The starting design was a 116-residue nanobody (VHH) that sat against a mostly helical surface of its target, a DUF2007 domain-containing protein from Bacteroidaceae.

Target: MRQDRIVELYRGELWECQLLESILKDEGIDCFLTNSVRSGYAPIIAAAQQVQIMIRESDLPRAGEILEAFRRNNQE

Starting design: QLQLVESGGGLVQAGGSLRLSCTASGSYYQIGWFRQGPGKEREFVAVIETRSGAPYYVDSVKGRFTISRDNAKNTLYLQMNSLKSEDTAVYYCAAHDSSDDLRWYWGKGTRVTVSS

The two are predicted to dock like this:
Amino acid sequence: MRQDRIVELYRGELWECQLLESILKDEGIDCFLTNSVRSGYAPIIAAAQQVQIMIRESDLPRAGEILEAFRRNNQE
Amino acid sequence: QLQLVESGGGLVQAGGSLRLSCTASGSYYQIGWFRQGPGKEREFVAVIETRSGAPYYVDSVKGRFTISRDNAKNTLYLQMNSLKSEDTAVYYCAAHDSSDDLRWYWGKGTRVTVSS
Repeated sequence: MRQDRIVELYRGELWECQLLESILKDEGIDCFLTNSVRSGYAPIIAAAQQVQIMIRESDLPRAGEILEAFRRNNQE
Repeated sequence: QLQLVESGGGLVQAGGSLRLSCTASGSYYQIGWFRQGPGKEREFVAVIETRSGAPYYVDSVKGRFTISRDNAKNTLYLQMNSLKSEDTAVYYCAAHDSSDDLRWYWGKGTRVTVSS
């Protein structure tokens, strides 16, 4: 039976996760982004937020292939 | 080495249009536009995958921005129409190198200011 749990597929910079989200949605995979705001970080570094792409666990095999292609598309 | 040079930024009234250009020296699998607004993190705007020609856009610009490429000149364009104040940002051309490196290479950026 299919699991409907929401799991993390990938974690990275905002621009990277936004692009990957657009690709995943074009392939028909439901996904959304979440932010992880690091406590105490703002006064020292206004650095890139840690952004997570969340998907349904049942989509992991297909989403994993898309993620691998996105990250390694020059390995043909 | 992959090098990227942007041009075409400027000051424009809301509702107006601008066309950004990026000349690339080298080869890549993906190339596109990203932007950083005041006090914000850099975000994805539009990318084109070179083998398929497939464009990808962030939702907030769909229908207003069009990415295109002139392969003969190795030049990327972003046509920006119906500009809004929230489009104000430094726009960066960036590309994913065609080597087995997962690295993205970035241009210096070009500033777009949309006034109301």

Every structure here was computed, and every statement about binding comes from a prediction rather than a measurement. Numbering runs sequentially along each chain and follows no antibody scheme.

The binder's F34, F44, W104 and W106 gathered around target W15, while its F44, V47 and W104 met target L19. Binder Y56 lay across target S22, I23 and D26. Near the target's C-terminus, binder Y29 touched target N73 and N74, and binder L102 touched target R71. Each variant mutated the binder, starting from the best design so far, and was compared with that design.

## Variant 1

Y29→H, V47→F and D100→N together ranked worse. Y29 had rested on target N73 and N74, and V47 on target L19, while D100 had no regular partner. The variant could not be placed reliably, so its contacts offered no explanation.

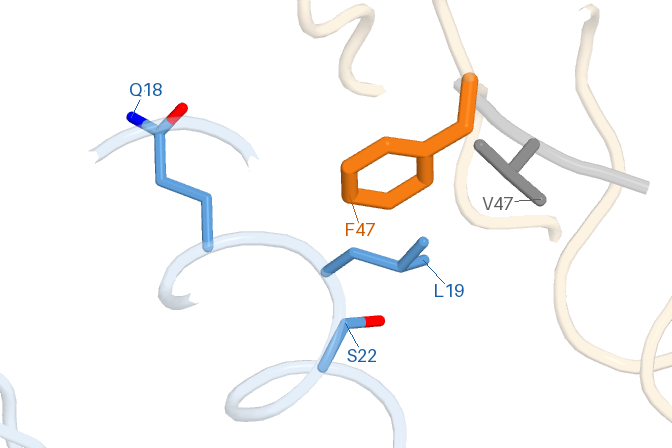
V47→F beside target Q18, L19 and S22, with the old side chain gray, the new one orange and target residues blue. Here and below, any dashes link polar atoms that lie close in one sampled model; the text follows the consensus of the predictions, so the two can differ.

## Variant 2

A54→R was predicted to strengthen binding and was kept. Alanine had made no lasting contact, whereas arginine formed a salt bridge with target D26. Its length and positive charge probably let it reach an acidic group that a methyl side chain could not.

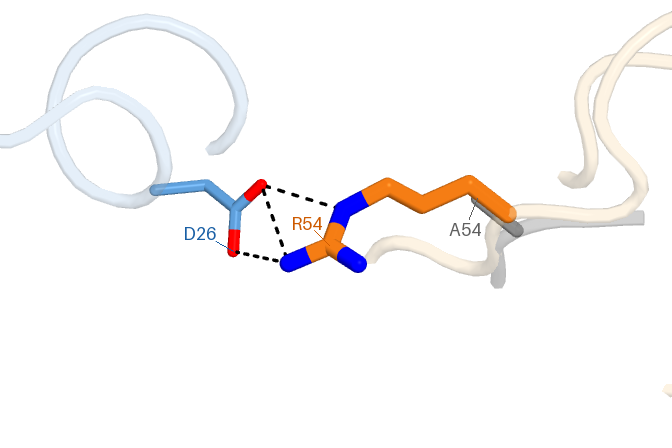
A54→R with target D26.

## Variant 3

With V47→F and H96→Q, the design was predicted to bind worse. Phenylalanine kept valine's contact with target L19 and added target F70. Histidine had leaned on target N74, but glutamine only grazed target F70 and N73. The binder also shifted, perhaps to accommodate the larger ring, so an added contact need not mean a better fit.

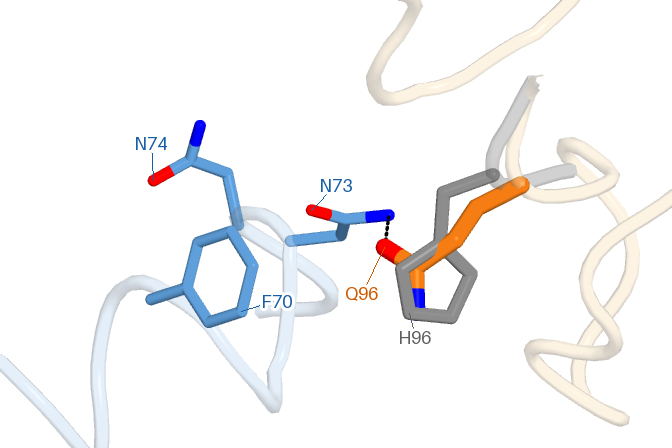
H96→Q near target F70, N73 and N74.

## Variant 4

Combining V47→E, R54→H and Y56→N ranked far worse. The old residues had touched target L19, paired with target D26 and covered target S22, I23 and D26, respectively. No dependable pose emerged. A charge beside leucine, the loss of arginine's reach and the removal of a broad ring could each have contributed.

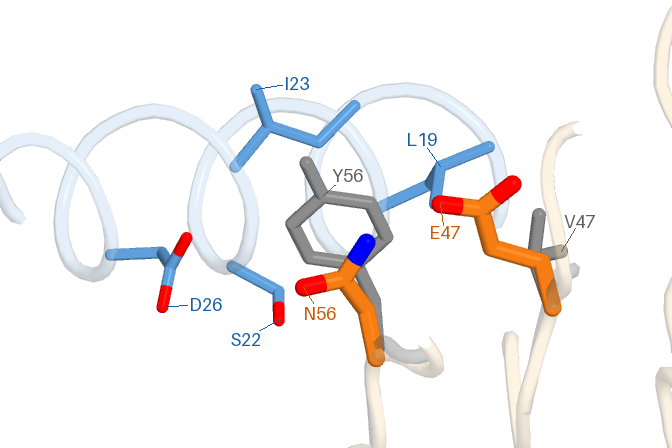
Y56→N and V47→E, overlaid on the earlier pose, with target L19, S22, I23 and D26.

## Variant 5

Y29→R with S99→P was predicted to weaken binding. Tyrosine had lain against target N73, and its replacement brought a positive charge close to target R72. Proline gained contacts with target R72 and Q75 that serine had lacked, but repulsion between the arginines may have outweighed them.

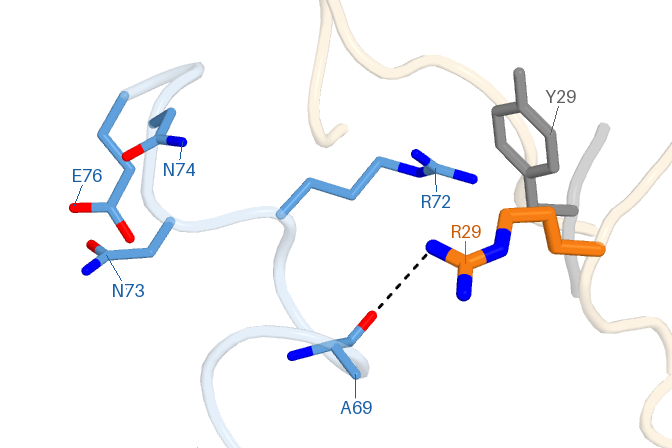
Y29→R among target A69, R72, N73, N74 and E76.

## Variant 6

The pair Q30→Y and V47→Y ranked far worse. Q30 had contacted target F70 and V47 target L19, but the variant had no well-defined placement. Crowding by a ring at position 47 would fit the earlier phenylalanine results, although none of these variants isolated that position.

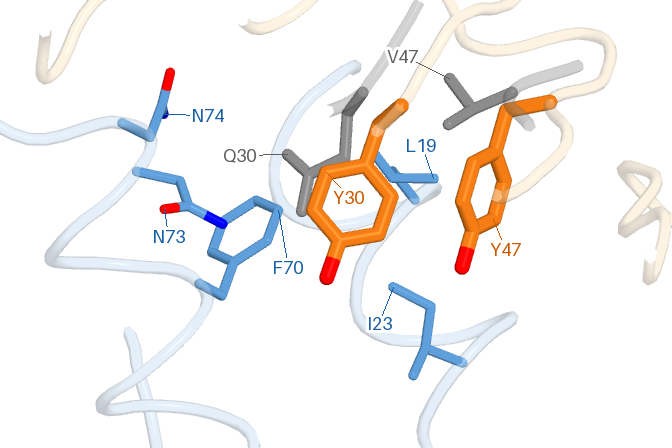
Q30→Y and V47→Y with target L19, I23, F70, N73 and N74.

## Variant 7

S98→K left predicted binding about the same and was not kept. Neither serine nor lysine held a contact with the target, so the added charge apparently had little to act on.

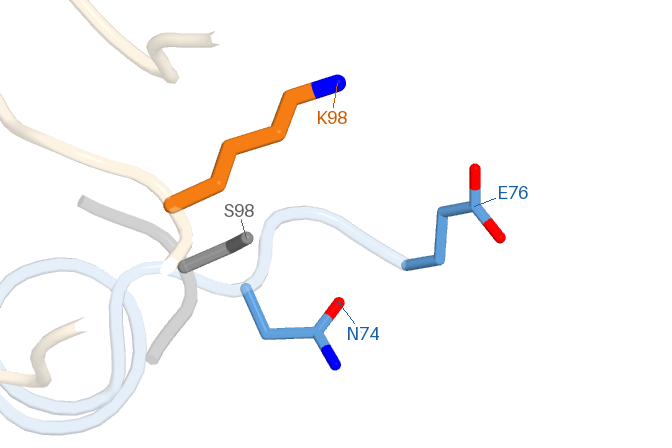
S98→K with target N74 and E76.

## Variant 8

Y56→L alone was predicted to bind far worse. Tyrosine had spanned target S22, I23 and D26, and with leucine the complex could not be modelled with confidence. Hydrophobicity alone was seemingly insufficient: a flat ring with a polar tip probably suits this partly polar stretch of helix better than a shorter, branched chain.

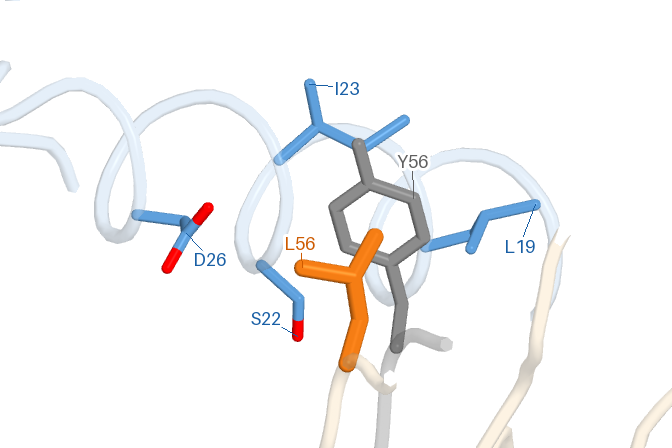
Y56→L beside target L19, S22, I23 and D26.

## Variant 9

D97→L plus S98→Y ranked about level with the best design so far, which still carried only A54→R. Position 97 stayed free of stable contacts, while the new tyrosine reached target E76. That residue ends the chain and may be too mobile to offer much support.

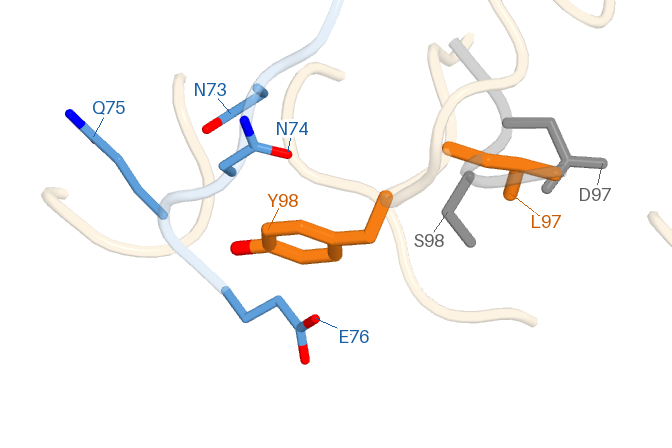
S98→Y and D97→L near target N73, N74, Q75 and E76.

## Variant 10

D100→Y and L102→R were predicted to strengthen binding, and both were carried forward. Position 100 had no consistent partner before or after. Leucine had by now been resting on target Q75, and arginine merely brushed target R72, N73 and Q75. These contacts did not explain the gain, and neither mutation could be credited alone.

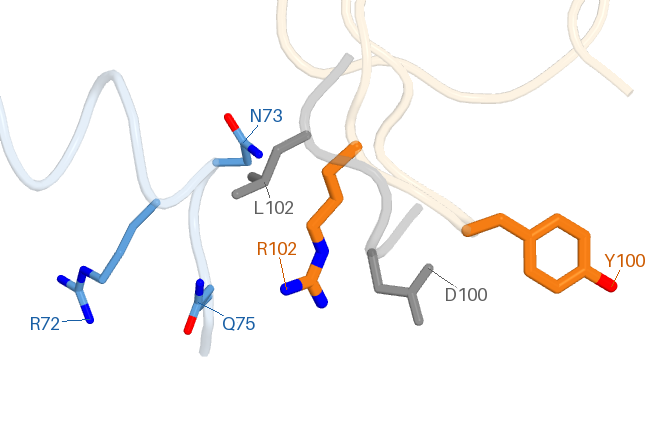
L102→R and D100→Y with target R72, N73 and Q75, the old binder overlaid on the new pose.

## Variant 11

E49→Y ranked far worse. Glutamate had no firm contact, and tyrosine only skimmed target I23. Elsewhere, binder F44 lost its contact with target S22 while binder E43 gained one with target L14. The bulky ring may have disturbed how the neighbouring surface sat on the helix.

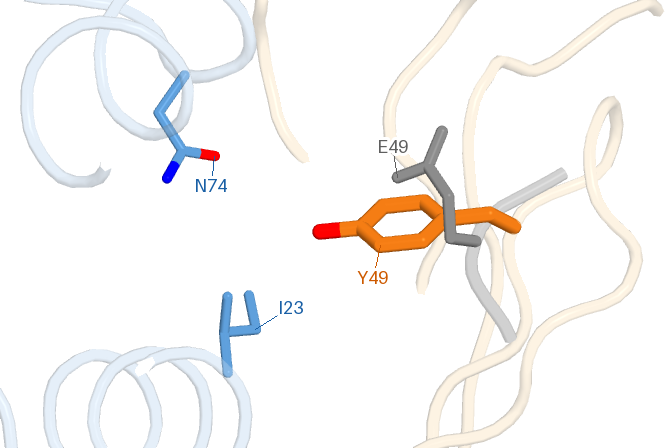
E49→Y with target I23 and N74.

## Variant 12

Y29→H together with W104→L was predicted to weaken binding greatly. Y29 had met target N73, and W104 had packed against target W15 and L19. No trustworthy pose remained. Losing the large indole ring from that hydrophobic patch was a plausible cause, though histidine could have contributed.

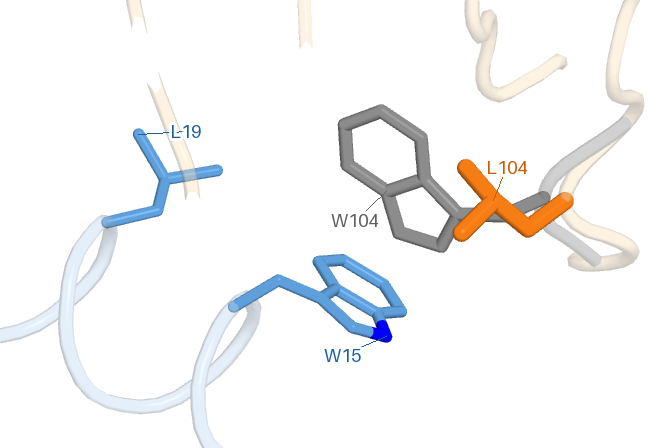
W104→L, superposed on the earlier pose, with target W15 and L19.

## Variant 13

On its own, W104→I ranked far worse. Tryptophan's packing against target W15 and L19 gave way to an uncertain placement of the whole binder. This isolated position 104 and suggested that a small aliphatic chain could not supply the broad surface needed there.

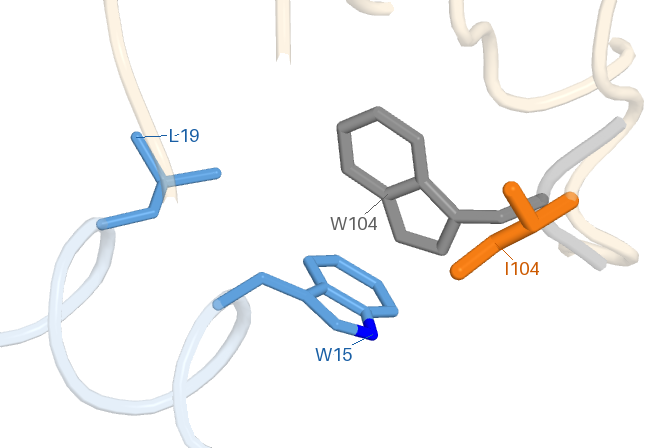
W104→I, set on the earlier pose, beside target W15 and L19.

## Variant 14

The variant carrying H96→N and W104→D was predicted to bind far worse. H96 had touched target N73, and W104 target W15 and L19; the new contacts could not be assigned reliably. Aspartate is small and costly to strip of water, making it a likely mismatch for that nonpolar patch.

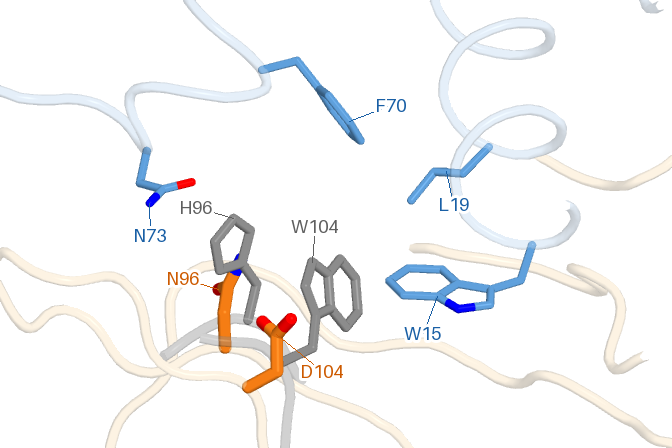
W104→D and H96→N, overlaid on the earlier pose, with target W15, L19, F70 and N73.

## Variant 15

Q30→R, D97→S and D101→P ranked better, and all three were retained. None of the old residues had a stable contact in the preceding design. Arginine now lay against target F70, proline lightly touched target E76, and serine remained unengaged. Binder R42 also gained packing and a backbone-to-backbone hydrogen bond with target W15. Arginine can pair favorably with aromatic rings and proline restricts loop motion, but their contributions could not be separated.

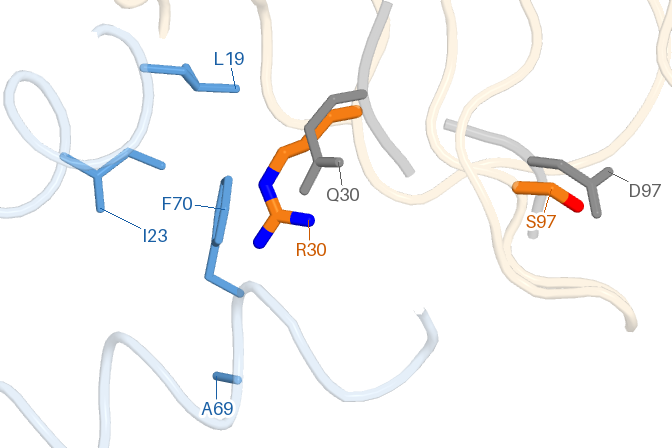
Q30→R and D97→S with target L19, I23, A69 and F70.

## Variant 16

Introducing E49→V, P101→N and R102→L was predicted to weaken binding sharply. E49 and P101 had only grazed target I23 and E76, respectively, and R102 had rested on target N73. The variant had no convincing pose. Those modest contacts did not account for so large a drop.

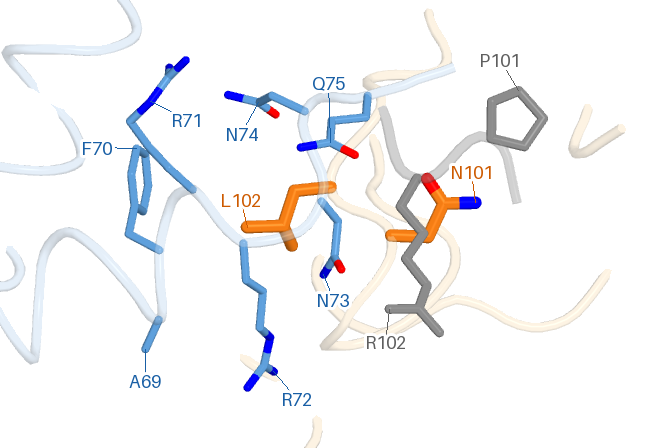
R102→L and P101→N, placed on the earlier pose, along target A69 through Q75.

## Variant 17

R102→G ranked about the same, so arginine stayed. Its packing on target N73 dwindled to a light touch with glycine. Since removing the whole side chain changed so little, that contact probably contributed little in this design.

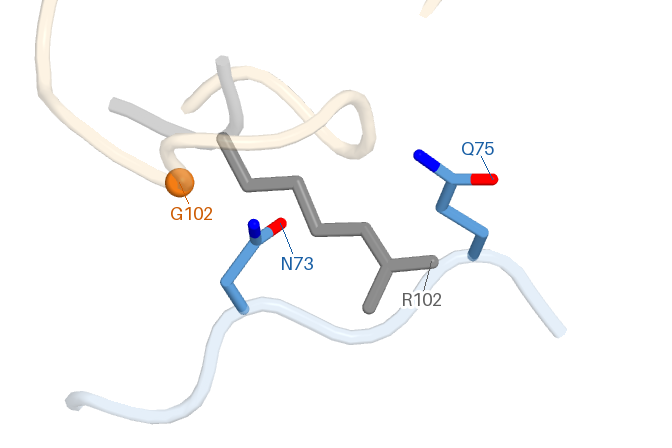
R102→G near target N73 and Q75.

## Variant 18

With P101→Y, R102→L and W104→Y, the nanobody was predicted to bind worse. Position 101 lost its faint contact with target E76, while leucine preserved the one with target N73. Y104 still met target W15 but no longer target L19. Binder R42 lost its hydrogen bond to target W15, although binder Y57 gained a backbone hydrogen bond with target S22. The smaller ring at 104 may have filled only part of tryptophan's role.

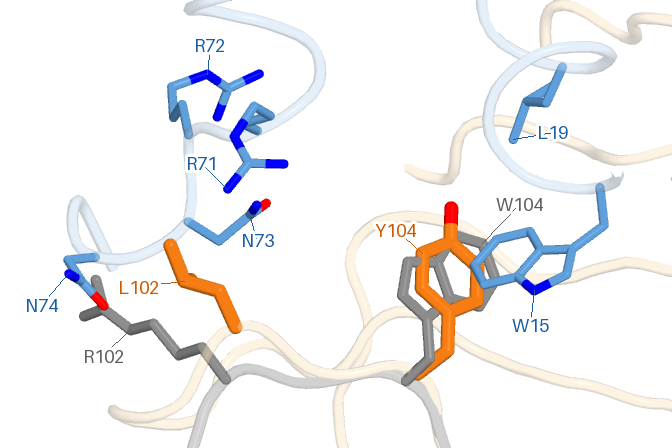
R102→L and W104→Y with target W15, L19 and R71 through N74, the old binder superposed on the new pose.

## Variant 19

The single mutation Y29→T ranked far worse. Tyrosine had been lying against target R72, whereas threonine found no lasting partner. The binder shifted, and its R42 lost both packing and hydrogen bonding with target W15. The ring therefore seemed to help set the orientation of the wider interface.

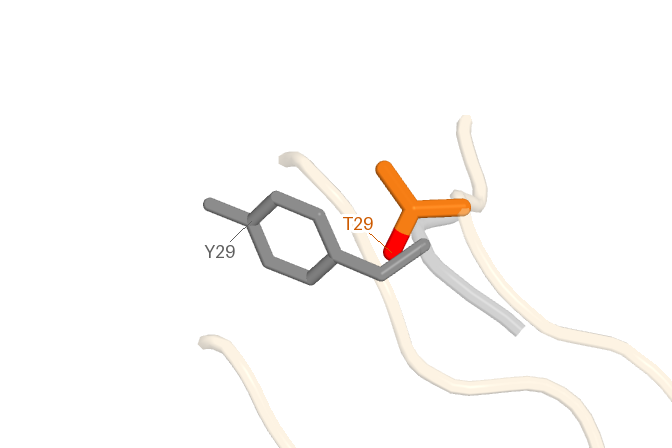
Y29→T, with the old binder overlaid on the new pose.

## The resulting design and its lessons

The best design overall was variant 15, which carried Q30→R, A54→R, D97→S, D100→Y, D101→P and L102→R. It ranked far better than the start, and its interface was predicted with confidence.

Final design: QLQLVESGGGLVQAGGSLRLSCTASGSYYRIGWFRQGPGKEREFVAVIETRSGRPYYVDSVKGRFTISRDNAKNTLYLQMNSLKSEDTAVYYCAAHSSSYPRRWYWGKGTRVTVSS

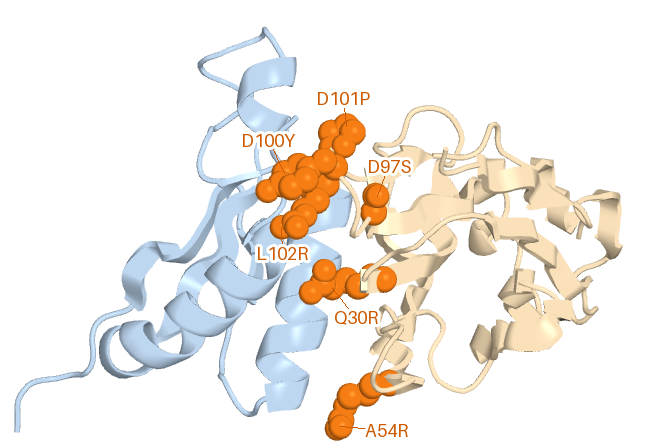
The whole final complex, with the target pale blue, the binder pale orange and side chains that differ from the start as orange spheres.

The predictions favored an aromatic cluster around target W15 and L19, supplied by binder F34, F44, W104 and W106, with a compact V47 alongside. Of those aromatics only W104 was varied, and every variant replacing it ranked lower. Further along the helix, they favored tyrosine at binder position 56 and arginine at 54, opposite target D26. That arginine was the only gain traced to a single mutation.

Toward the target's C-terminus, the predictions favored tyrosine at binder position 29, and arginine at 30 as part of a combined change. Binder positions 98 and 102 were more tolerant. The changes to avoid, by these predictions, were smaller side chains at binder positions 29, 56 or 104 and a bulky ring at 49. On the weaker evidence of combined mutations, so were a positive charge at 29 and a ring or an acid at 47.